The surface this nanobody covers on Arabidopsis RRP4, a subunit of the RNA exosome, combines a helical face, a neighbouring group of strands and some loop residues.

Target: MVMRKLQLPLSQTQKVRFERAIERLQSLSSSANSDASVIVTDSIPVNHDDAFLKGHGTSEVDGELLATVCGVVERVDKLVYVRTLRARYKPEVGDIVVGRVIEVAQKRWRVELNFNQDGVLMLSSMNMPDGIQRRRTSVDELNMRNIFVEHDVVCAEVRNFQHDGSLQLQARSQKYGKLEKGQLLKVDPYLVKRSKHHFHYVESLGIDLIIGCNGFIWVGEHVEVRDPMAIDDQKDEEMISSSSTGKEQSHIPLETRQTICRIGNAIRVLSNLGFTVTLEVIMETVNLSNSKNIDIHDMLGSEFHVVVAENEAERRRTKRKK

Starting nanobody: QVQLVESGGGLVQAGGSLRLSCAASGRTFSYYGMAWFRRAPGKEREFVAAISDSGDHTYYTDSVKGRFTISRDHAKNTVSLQMNSLRPEDTAVYYCAAQPYWLFGYSEYDSWGQGTRVTVSA

Co-folded model of the target and the binder:
Amino acid sequence: MVMRKLQLPLSQTQKVRFERAIERLQSLSSSANSDASVIVTDSIPVNHDDAFLKGHGTSEVDGELLATVCGVVERVDKLVYVRTLRARYKPEVGDIVVGRVIEVAQKRWRVELNFNQDGVLMLSSMNMPDGIQRRRTSVDELNMRNIFVEHDVVCAEVRNFQHDGSLQLQARSQKYGKLEKGQLLKVDPYLVKRSKHHFHYVESLGIDLIIGCNGFIWVGEHVEVRDPMAIDDQKDEEMISSSSTGKEQSHIPLETRQTICRIGNAIRVLSNLGFTVTLEVIMETVNLSNSKNIDIHDMLGSEFHVVVAENEAERRRTKRKK
Amino acid sequence: QVQLVESGGGLVQAGGSLRLSCAASGRTFSYYGMAWFRRAPGKEREFVAAISDSGDHTYYTDSVKGRFTISRDHAKNTVSLQMNSLRPEDTAVYYCAAQPYWLFGYSEYDSWGQGTRVTVSA
């Protein structure tokens, strides 16, 4: 867990409540496992009766082991060190990522991913809008703007690294491609854990949630699941541009837009507090906003941040008593 | 809902500039996506420009790219359209529109202003 200084103005009572919640969270995380996060000068708990080795990011002062960098405390045998957290995405092949198109170039799109360089999605590395697997033609190259334009949000997979350091992306599955009717949330990549499941459907709300390994998160109206048994139906439906709505109506009920916004604000609050962002924690934060009767427009305020911090401290205390 | 009031229209010669303004009411302005549309005589209403709720994302129809700039001021609850290098074909009634709870890739607007007339003479 990574704790950040809250940059919101707090009343005196809010400060006391927030500091108490942070102290509880720090106490729980200092119970000595590899997930403990620290900032410079934090004390790192060690058993002084046992031998230990001081590693990177630690220093001993007055009999206390202190962090000299911000990061996560890790313990390997007797070695205690701090692994620094990175604000930028550190890609791995096979990662599911969400990004924003920033350039339409010849035969490729550049995609912002919060990496040292942009991602590159080649025309040859994606399914064509008509769904037919074929060699790309010069007409397809001229029509690239019918597929993606600047500012479009896309979901893709990291295929490889180019020799210049840029990421090669691919989008050859029906679950990848253009994302519409939703919000894009950008959190620091270390707040997202790699898992087997980055695509989530919240059935009760009709919402898709895509948690990109790069810390970009999509929350949007549910797009009908492509049925594997419906591949022939897709082939029979003529060419379909990904920029086309393909739907009878593009209208989204106000309630659905409000739900997307509330989920987005929950993610923003979790990010501001430095908490790991998972489906479970996101939905608990949304439920908390509802149970506390916090209006969408007030979720980014100081009180709700304090409430979320207090709730997280209690949630972790309850989990440890199991 | 939100009330939208456009201003700044008028008569201008080709090559000239004009700045349209749209005042929006309500504390929820920061959650609204905003757009400008226009309707030329005898034509259907067409999209001109849009700006996201935060102001970080702007969109323009091709015919106005590089000439028009959309911006917003959260403190004054206004959205503006700076129109440069105006052409006679830009002559239209310009409408301000609002989309509560803005979303990427969603282009329907729930609230509309009354419009302000822009005439560009040759």
């Amino acid at each position: 867990m990574v704790m950040r200084k809250l940059q919101l103005p707090l009343s005196q009572t809010q400060k006391v409540r927030f500091e108490r919640a942070i102290e509880r969270l720090q106490s729980l995380s200092s119970s000595a496992n590899s997930d403990a996060s620290v900032i410079v000068t934090d004390s790192i708990p060690v058993n002084h009766d046992d031998a230990f080795l001081k590693g990177h990011g630690t220093s001993e002062v007055d009999g206390e082991l202190l962090a000299t960098v911000c990061g996560v405390v890790e313990r390997v045998d007797k070695l205690v060190y701090v692994r620094t957290l990175r604000a930028r995405y550190k890609p791995e092949v096979g990662d599911i990522v969400v990004g924003r198109v920033i350039e339409v170039a010849q035969k490729r799109w550049r995609v912002e991913l919060n990496f040292n360089q942009d991602g590159v999605l080649m025309l040859s590395s994606m399914n064509m809008p008509d769904g037919i697997q074929r060699r790309r033609t010069s007409v397809d190259e001229l029509n690239m703007r019918n597929i993606f334009v600047e500012h479009d949000v896309v979901c893709a997979e990291v295929r490889n690294f180019q020799h210049d350091g840029s990421l090669q992306l691919q989008a050859r599955s029906q679950k990848y491609g253009k994302l519409e009717k939703g919000q894009l949330l950008k959190v620091d990549p270390y707040l997202v854990k790699r898992s087997k499941h980055h695509f989530h459907y919240v059935e009760s709300l009709g919402i898709d949630l895509i948690i990109g390994c790069n810390g970009f998160i999509w929350v949007g109206e549910h797009v009908e699941v492509r049925d594997p048994m419906a591949i022939d139906d897709q082939k029979d439906e003529e060419m379909i541009s990904s920029s086309s709505t393909g739907k009878e109506q593009s209208h989204i009920p106000l309630e659905t837009r409000q739900t997307i916004c509330r989920i987005g604000n929950a993610i923003r609050v979790l990010s501001n507090l430095g908490f790991t962002v998972t489906l479970e924690v996101i939905m608990e934060t949304v439920n908390l906003s509802n149970s506390k009767n916090i209006d969408i427009h007030d979720m980014l305020g100081s009180e709700f941040h304090v409430v979320v911090a207090e709730n997280e401290a209690e949630r972790r205390r309850t989990k440890r008593k199991k | 809902q939100v009330q939208l009031v456009e201003s700044g229209g008028g008569l201008v010669q080709a090559g000239g500039s004009l700045r349209l303004s749209c005042a929006a009411s309500g504390r929820t302005f920061s959650y609204y996506g905003m757009a400008w549309f226009r309707r030329a005589p005898g034509k259907e209403r067409e999209f001109v420009a849009a700006i996201s709720d935060s102001g970080d994302h702007t969109y323009y129809t091709d015919s106005v790219k590089g000439r028009f700039t959309i911006s917003r001021d959260h403190a004054k609850n206004t959205v503006s359209l700076q129109m440069n290098s105006l052409r006679p074909e830009d002559t239209a009634v310009y409408y301000c529109a609002a989309q509560p709870y803005w979303l990427f890739g969603y282009s329907e607007y729930d609230s509309w202003g009354q419009g302000t007339r822009v005439t560009v003479s040759a």

Nothing here has been assayed: the structures and all effects on binding are model predictions. Numbering is sequential along each chain rather than by an antibody scheme. Each round modifies the template, meaning the best design so far.

## Round 1: position 110

Asp110→His ranks far worse, so the starting design remains the template. The aspartate, in CDR3, forms a salt bridge with target Arg257. Histidine makes no lasting contact, and the nanobody docks differently, probably because a mostly neutral ring cannot replace that charge pairing.

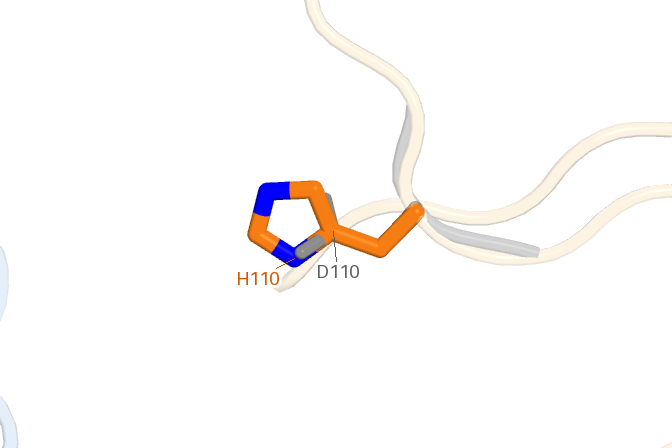
Asp110→His with the old binder overlaid on the new pose, old side chain gray and new orange; target residues, blue in other close-ups, are too distant to appear. Each close-up shows one of several predicted models, with close polar atoms joined by dashes; a bond that most other predictions lack is treated as absent in the text.

## Round 2: position 101

With Tyr101→Gln, predicted affinity decreases sharply. The tyrosine lies against target Leu254, Arg257, Gln258, Cys261, Ile296 and His297, and hydrogen-bonds to His297. The glutamine variant has no reliable pose, suggesting that this helical face needs a broad ring more than a slim polar chain.

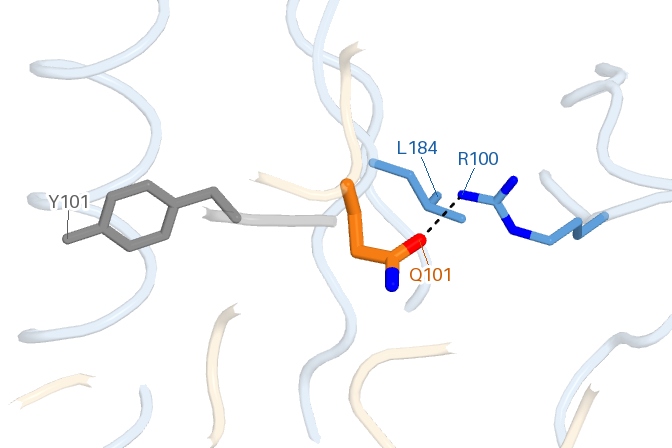
Tyr101→Gln with target Arg100 and Leu184, the old binder overlaid on the new pose.

## Round 3: positions 31 and 57

Tyr31→His + His57→Tyr ranks better and becomes the template. In CDR1, His31 still touches target His297 but gives up the tyrosine's packing against Cys261 and Ile296 and its hydrogen bonds to Asn265 and the Ile296 backbone. In CDR2, Tyr57 keeps target Arg100 and adds His151. Binder Glu108 also loosens from target His251. The larger ring at 57 may outweigh these losses, though neither substitution is tested alone.

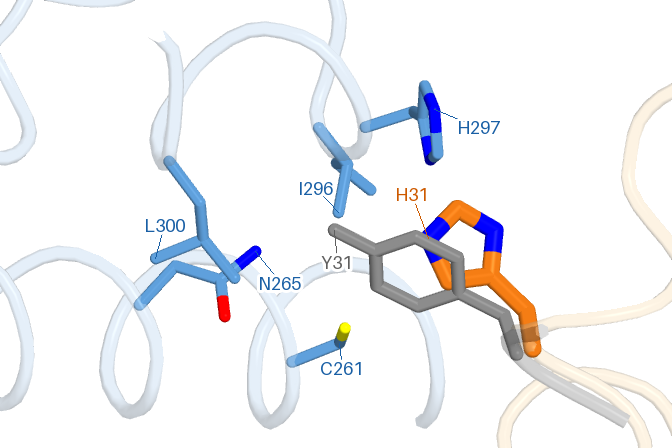
Tyr31→His with target Cys261, Asn265, Ile296 and His297.

## Round 4: positions 101 and 108

Tyr101→Glu + Glu108→Ser brings a large decrease in predicted affinity, and no dependable pose emerges. Binder Glu108 only grazes target Ser250 and His251, whereas Tyr101 covers the helical face. Given round 2, losing the ring is the likelier cause.

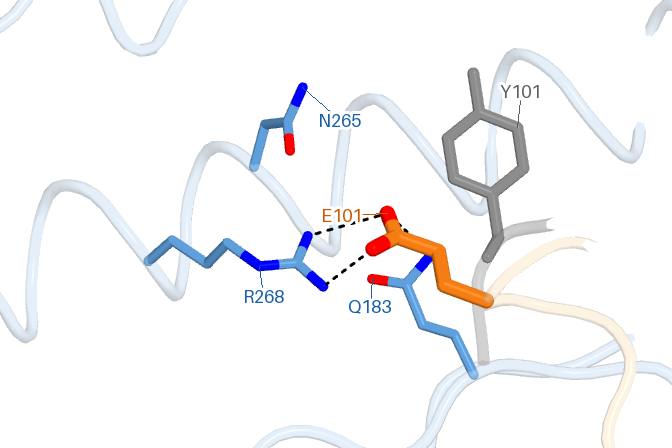
Tyr101→Glu with target Gln183, Asn265 and Arg268, the old binder overlaid on the new pose.

## Round 5: positions 31, 100 and 108

His31→Gln + Pro100→Glu + Glu108→Tyr ranks far worse. In the template, His31 rests on target His297, Pro100 meets target Leu254 and hydrogen-bonds through its backbone to Arg257, and binder Glu108 is marginal. The variant cannot be placed with confidence, so its contacts cannot identify a culprit.

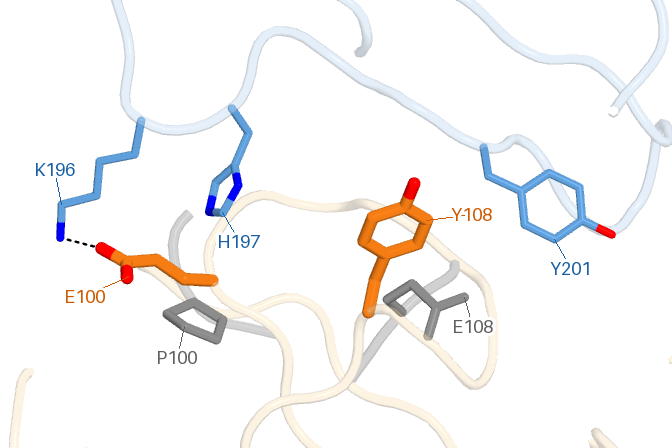
Pro100→Glu + Glu108→Tyr with target Lys196, His197 and Tyr201, the old binder overlaid on the new pose.

## Round 6: positions 31, 100 and 107

With His31→Tyr + Pro100→Glu + Ser107→Asp, predicted affinity increases slightly, and all three enter the template. Tyr31 keeps target His297 while regaining Cys261 and the hydrogen bond to Asn265, a plausible source of the gain. Binder Glu100 reproduces proline's contacts, and Asp107 makes no stable ones. Glutamate at 100, also present in round 5, is therefore tolerable here.

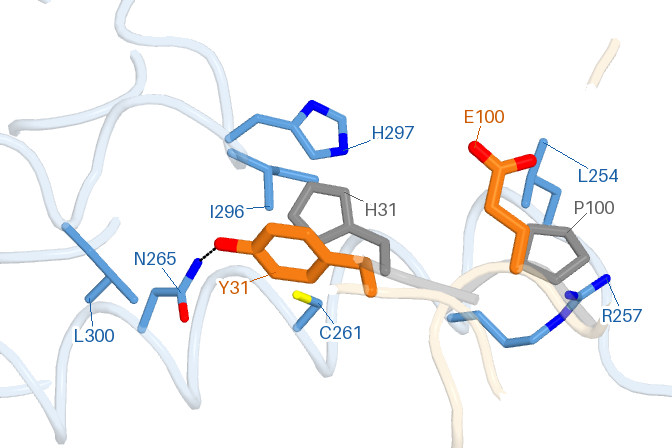
His31→Tyr + Pro100→Glu with target Leu254, Arg257, Cys261, Asn265 and His297.

## Round 7: positions 30 and 98

Ser30→Arg + Ala98→Lys ranks far worse. Neither position holds the target before or after, yet the interface shifts. Binder Tyr31 trades target Cys261 and Asn265 for a hydrogen bond to the His297 backbone, and binder Tyr57 trades target His151 for Leu184 and Lys186. A long, charged lysine at the base of CDR3 may disturb how the loops sit.

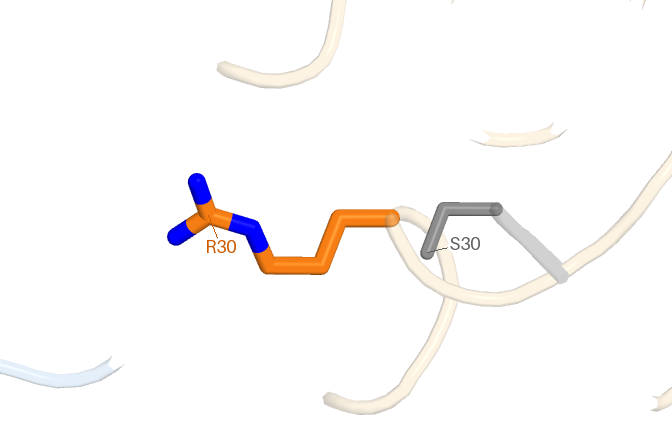
Ser30→Arg, with no target residue near enough to draw.

## Round 8: positions 30 and 33

For Ser30→Arg + Gly33→Ala, both in CDR1, predicted affinity decreases. Neither original residue engages the target; now Arg30 brushes target Leu300 and Ala33 remains uninvolved. Binder Glu100 loses its packing against target Leu254. The effect may be indirect, since even a methyl group can crowd a site shaped around glycine.

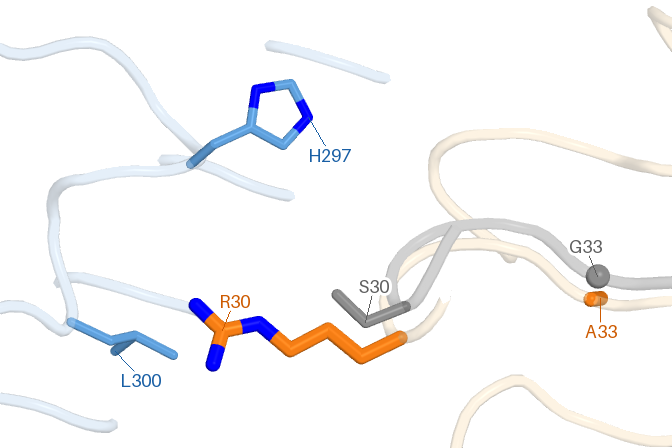
Ser30→Arg + Gly33→Ala with target His297 and Leu300.

## Round 9: positions 30 and 52

Ser30→Arg + Ser52→Asp leaves the ranking essentially unchanged, and the template stays. Neither position 30 nor CDR2 position 52 has a persistent contact in either design. Since Arg30 is tolerated here, Lys98 and Ala33 become the stronger suspects for the previous two losses.

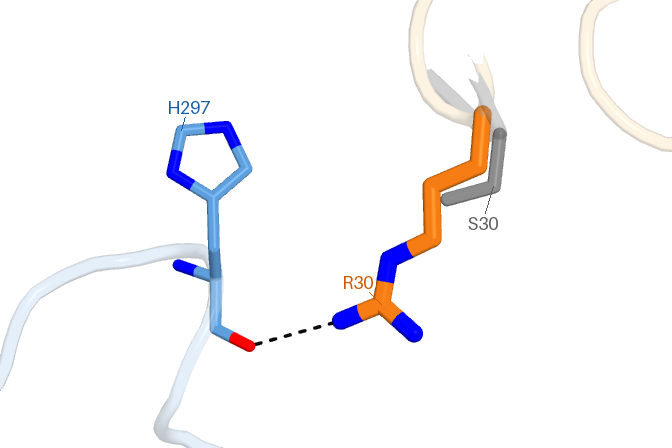
Ser30→Arg with target His297.

## Round 10: positions 99, 103 and 110

Gln99→Phe + Leu103→Trp + Asp110→Glu decreases predicted affinity steeply and leaves the pose uncertain. In the template, Gln99 skims target Arg257, while Leu103 fits among target Lys181, Gly182, Arg257 and Ile260. Bulky rings could overfill this space, and the longer glutamate could misalign the salt bridge from 110. These effects cannot be separated.

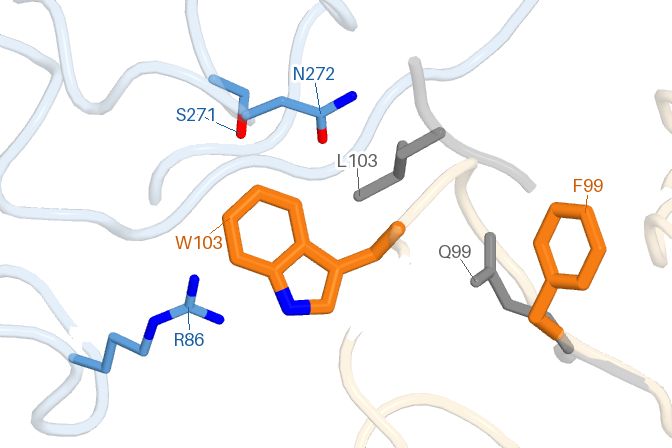
Gln99→Phe + Leu103→Trp with target Arg86, Ser271 and Asn272, the old binder overlaid on the new pose.

## Round 11: positions 56, 100 and 107

Asp56→Glu + Glu100→Ala + Asp107→Ser ranks slightly better and becomes the template. In CDR2, Glu56 just reaches target Lys186, which the shorter aspartate does not. Ala100 loses target Leu254 but retains the backbone hydrogen bond to Arg257, which needs no particular side chain. Binder position 107 still has no stable partner. These contacts do not clearly explain the small gain.

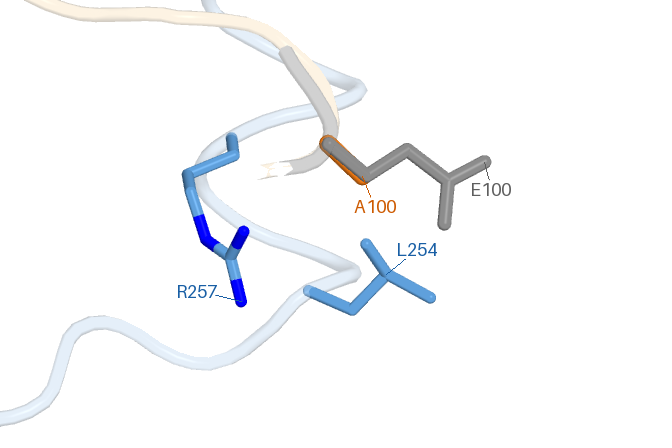
Glu100→Ala with target Leu254 and Arg257.

## Round 12: positions 58 and 104

Thr58→Ser + Phe104→Tyr ranks about level and is not adopted. Ser58 turns a faint contact with target His151 into a backbone hydrogen bond. Like phenylalanine, Tyr104 sits against target Val153, Gln183, Leu184 and Trp218 and pairs backbone to backbone with Lys181 and Gly182, so its hydroxyl appears tolerated. Binder Tyr31 and Tyr57 gain hydrogen bonds to the target's Ile296 backbone and Arg100 respectively, without a net predicted benefit.

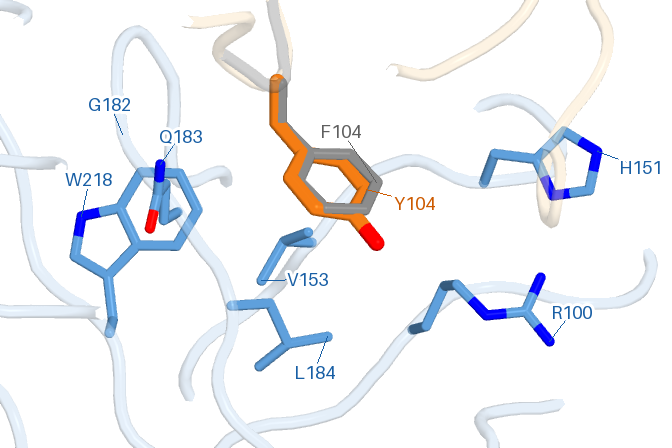
Phe104→Tyr with target Val153, Gly182, Gln183, Leu184 and Trp218.

## Round 13: positions 30, 100 and 111

After Ser30→Arg + Ala100→Pro + Ser111→His, predicted affinity decreases slightly, so the template stands. Proline keeps alanine's backbone hydrogen bond to target Arg257, and binder positions 30 and 111 have no lasting contacts either way. The contacts leave this dip unexplained.

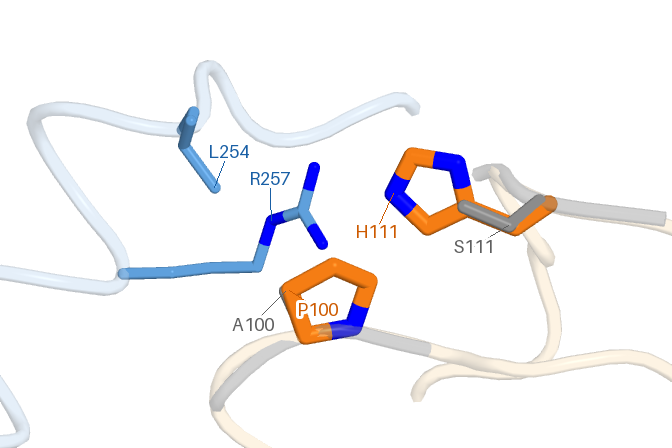
Ala100→Pro + Ser111→His with target Leu254 and Arg257.

## Round 14: position 105

Gly105→Trp makes little difference to predicted affinity and is not kept. Glycine only skirts target Glu180 and Lys181, whereas tryptophan lies against Asp152, Lys178 and Glu180 and hydrogen-bonds to Asp152. A like-charge approach between binder Lys65 and target Arg145 also disappears. The cost of stripping water from this charged patch may cancel the extra contact.

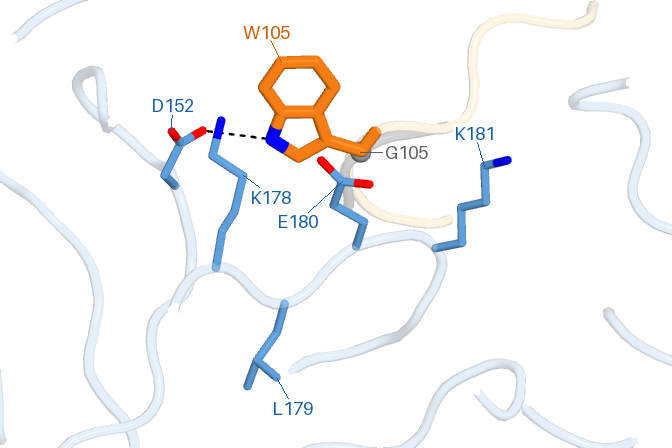
Gly105→Trp with target Asp152, Lys178, Glu180 and Lys181.

## The resulting design

The best design is the round 11 template, which ranks far better than the start. Its net substitutions are Asp56→Glu + His57→Tyr + Pro100→Ala.

Final nanobody: QVQLVESGGGLVQAGGSLRLSCAASGRTFSYYGMAWFRRAPGKEREFVAAISDSGEYTYYTDSVKGRFTISRDHAKNTVSLQMNSLRPEDTAVYYCAAQAYWLFGYSEYDSWGQGTRVTVSA

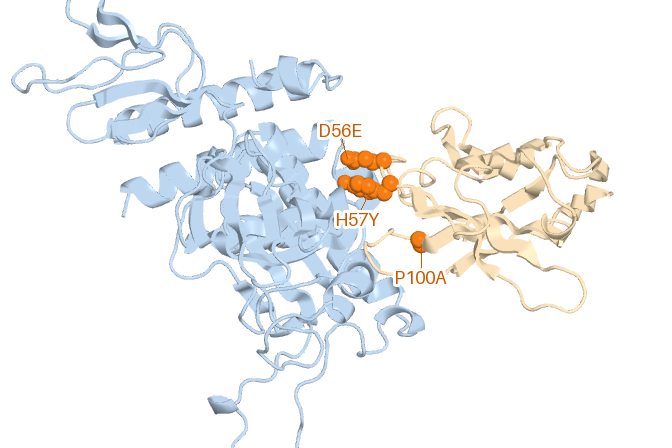
The final complex, with the target pale blue, the binder pale orange and side chains that differ from the start as orange spheres.

The predictions favor a binder whose CDR3 spans both helices and strands. That means tyrosine at 101 on the helical face, aspartate at 110 opposite target Arg257, and phenylalanine or tyrosine at 104 on the largely hydrophobic strand patch. Binder Leu103 fills the space between these surfaces, and Tyr106, never varied, engages target His251, Ile252 and Arg257. Binder position 100 bonds through its backbone and accepts alanine, proline or glutamate.

On the flanks, the best-ranked designs have tyrosine at 31, reaching target Cys261, Asn265 and His297, and tyrosine at 57, against target Arg100 and His151. The predictions argue against glutamine or glutamate at binder position 101 and histidine at 110. Less certainly, since these come in combinations, they disfavor lysine at 98, alanine at 33 and large rings at 99 and 103. Added contacts at 58 or 105 bring no evident predicted gain.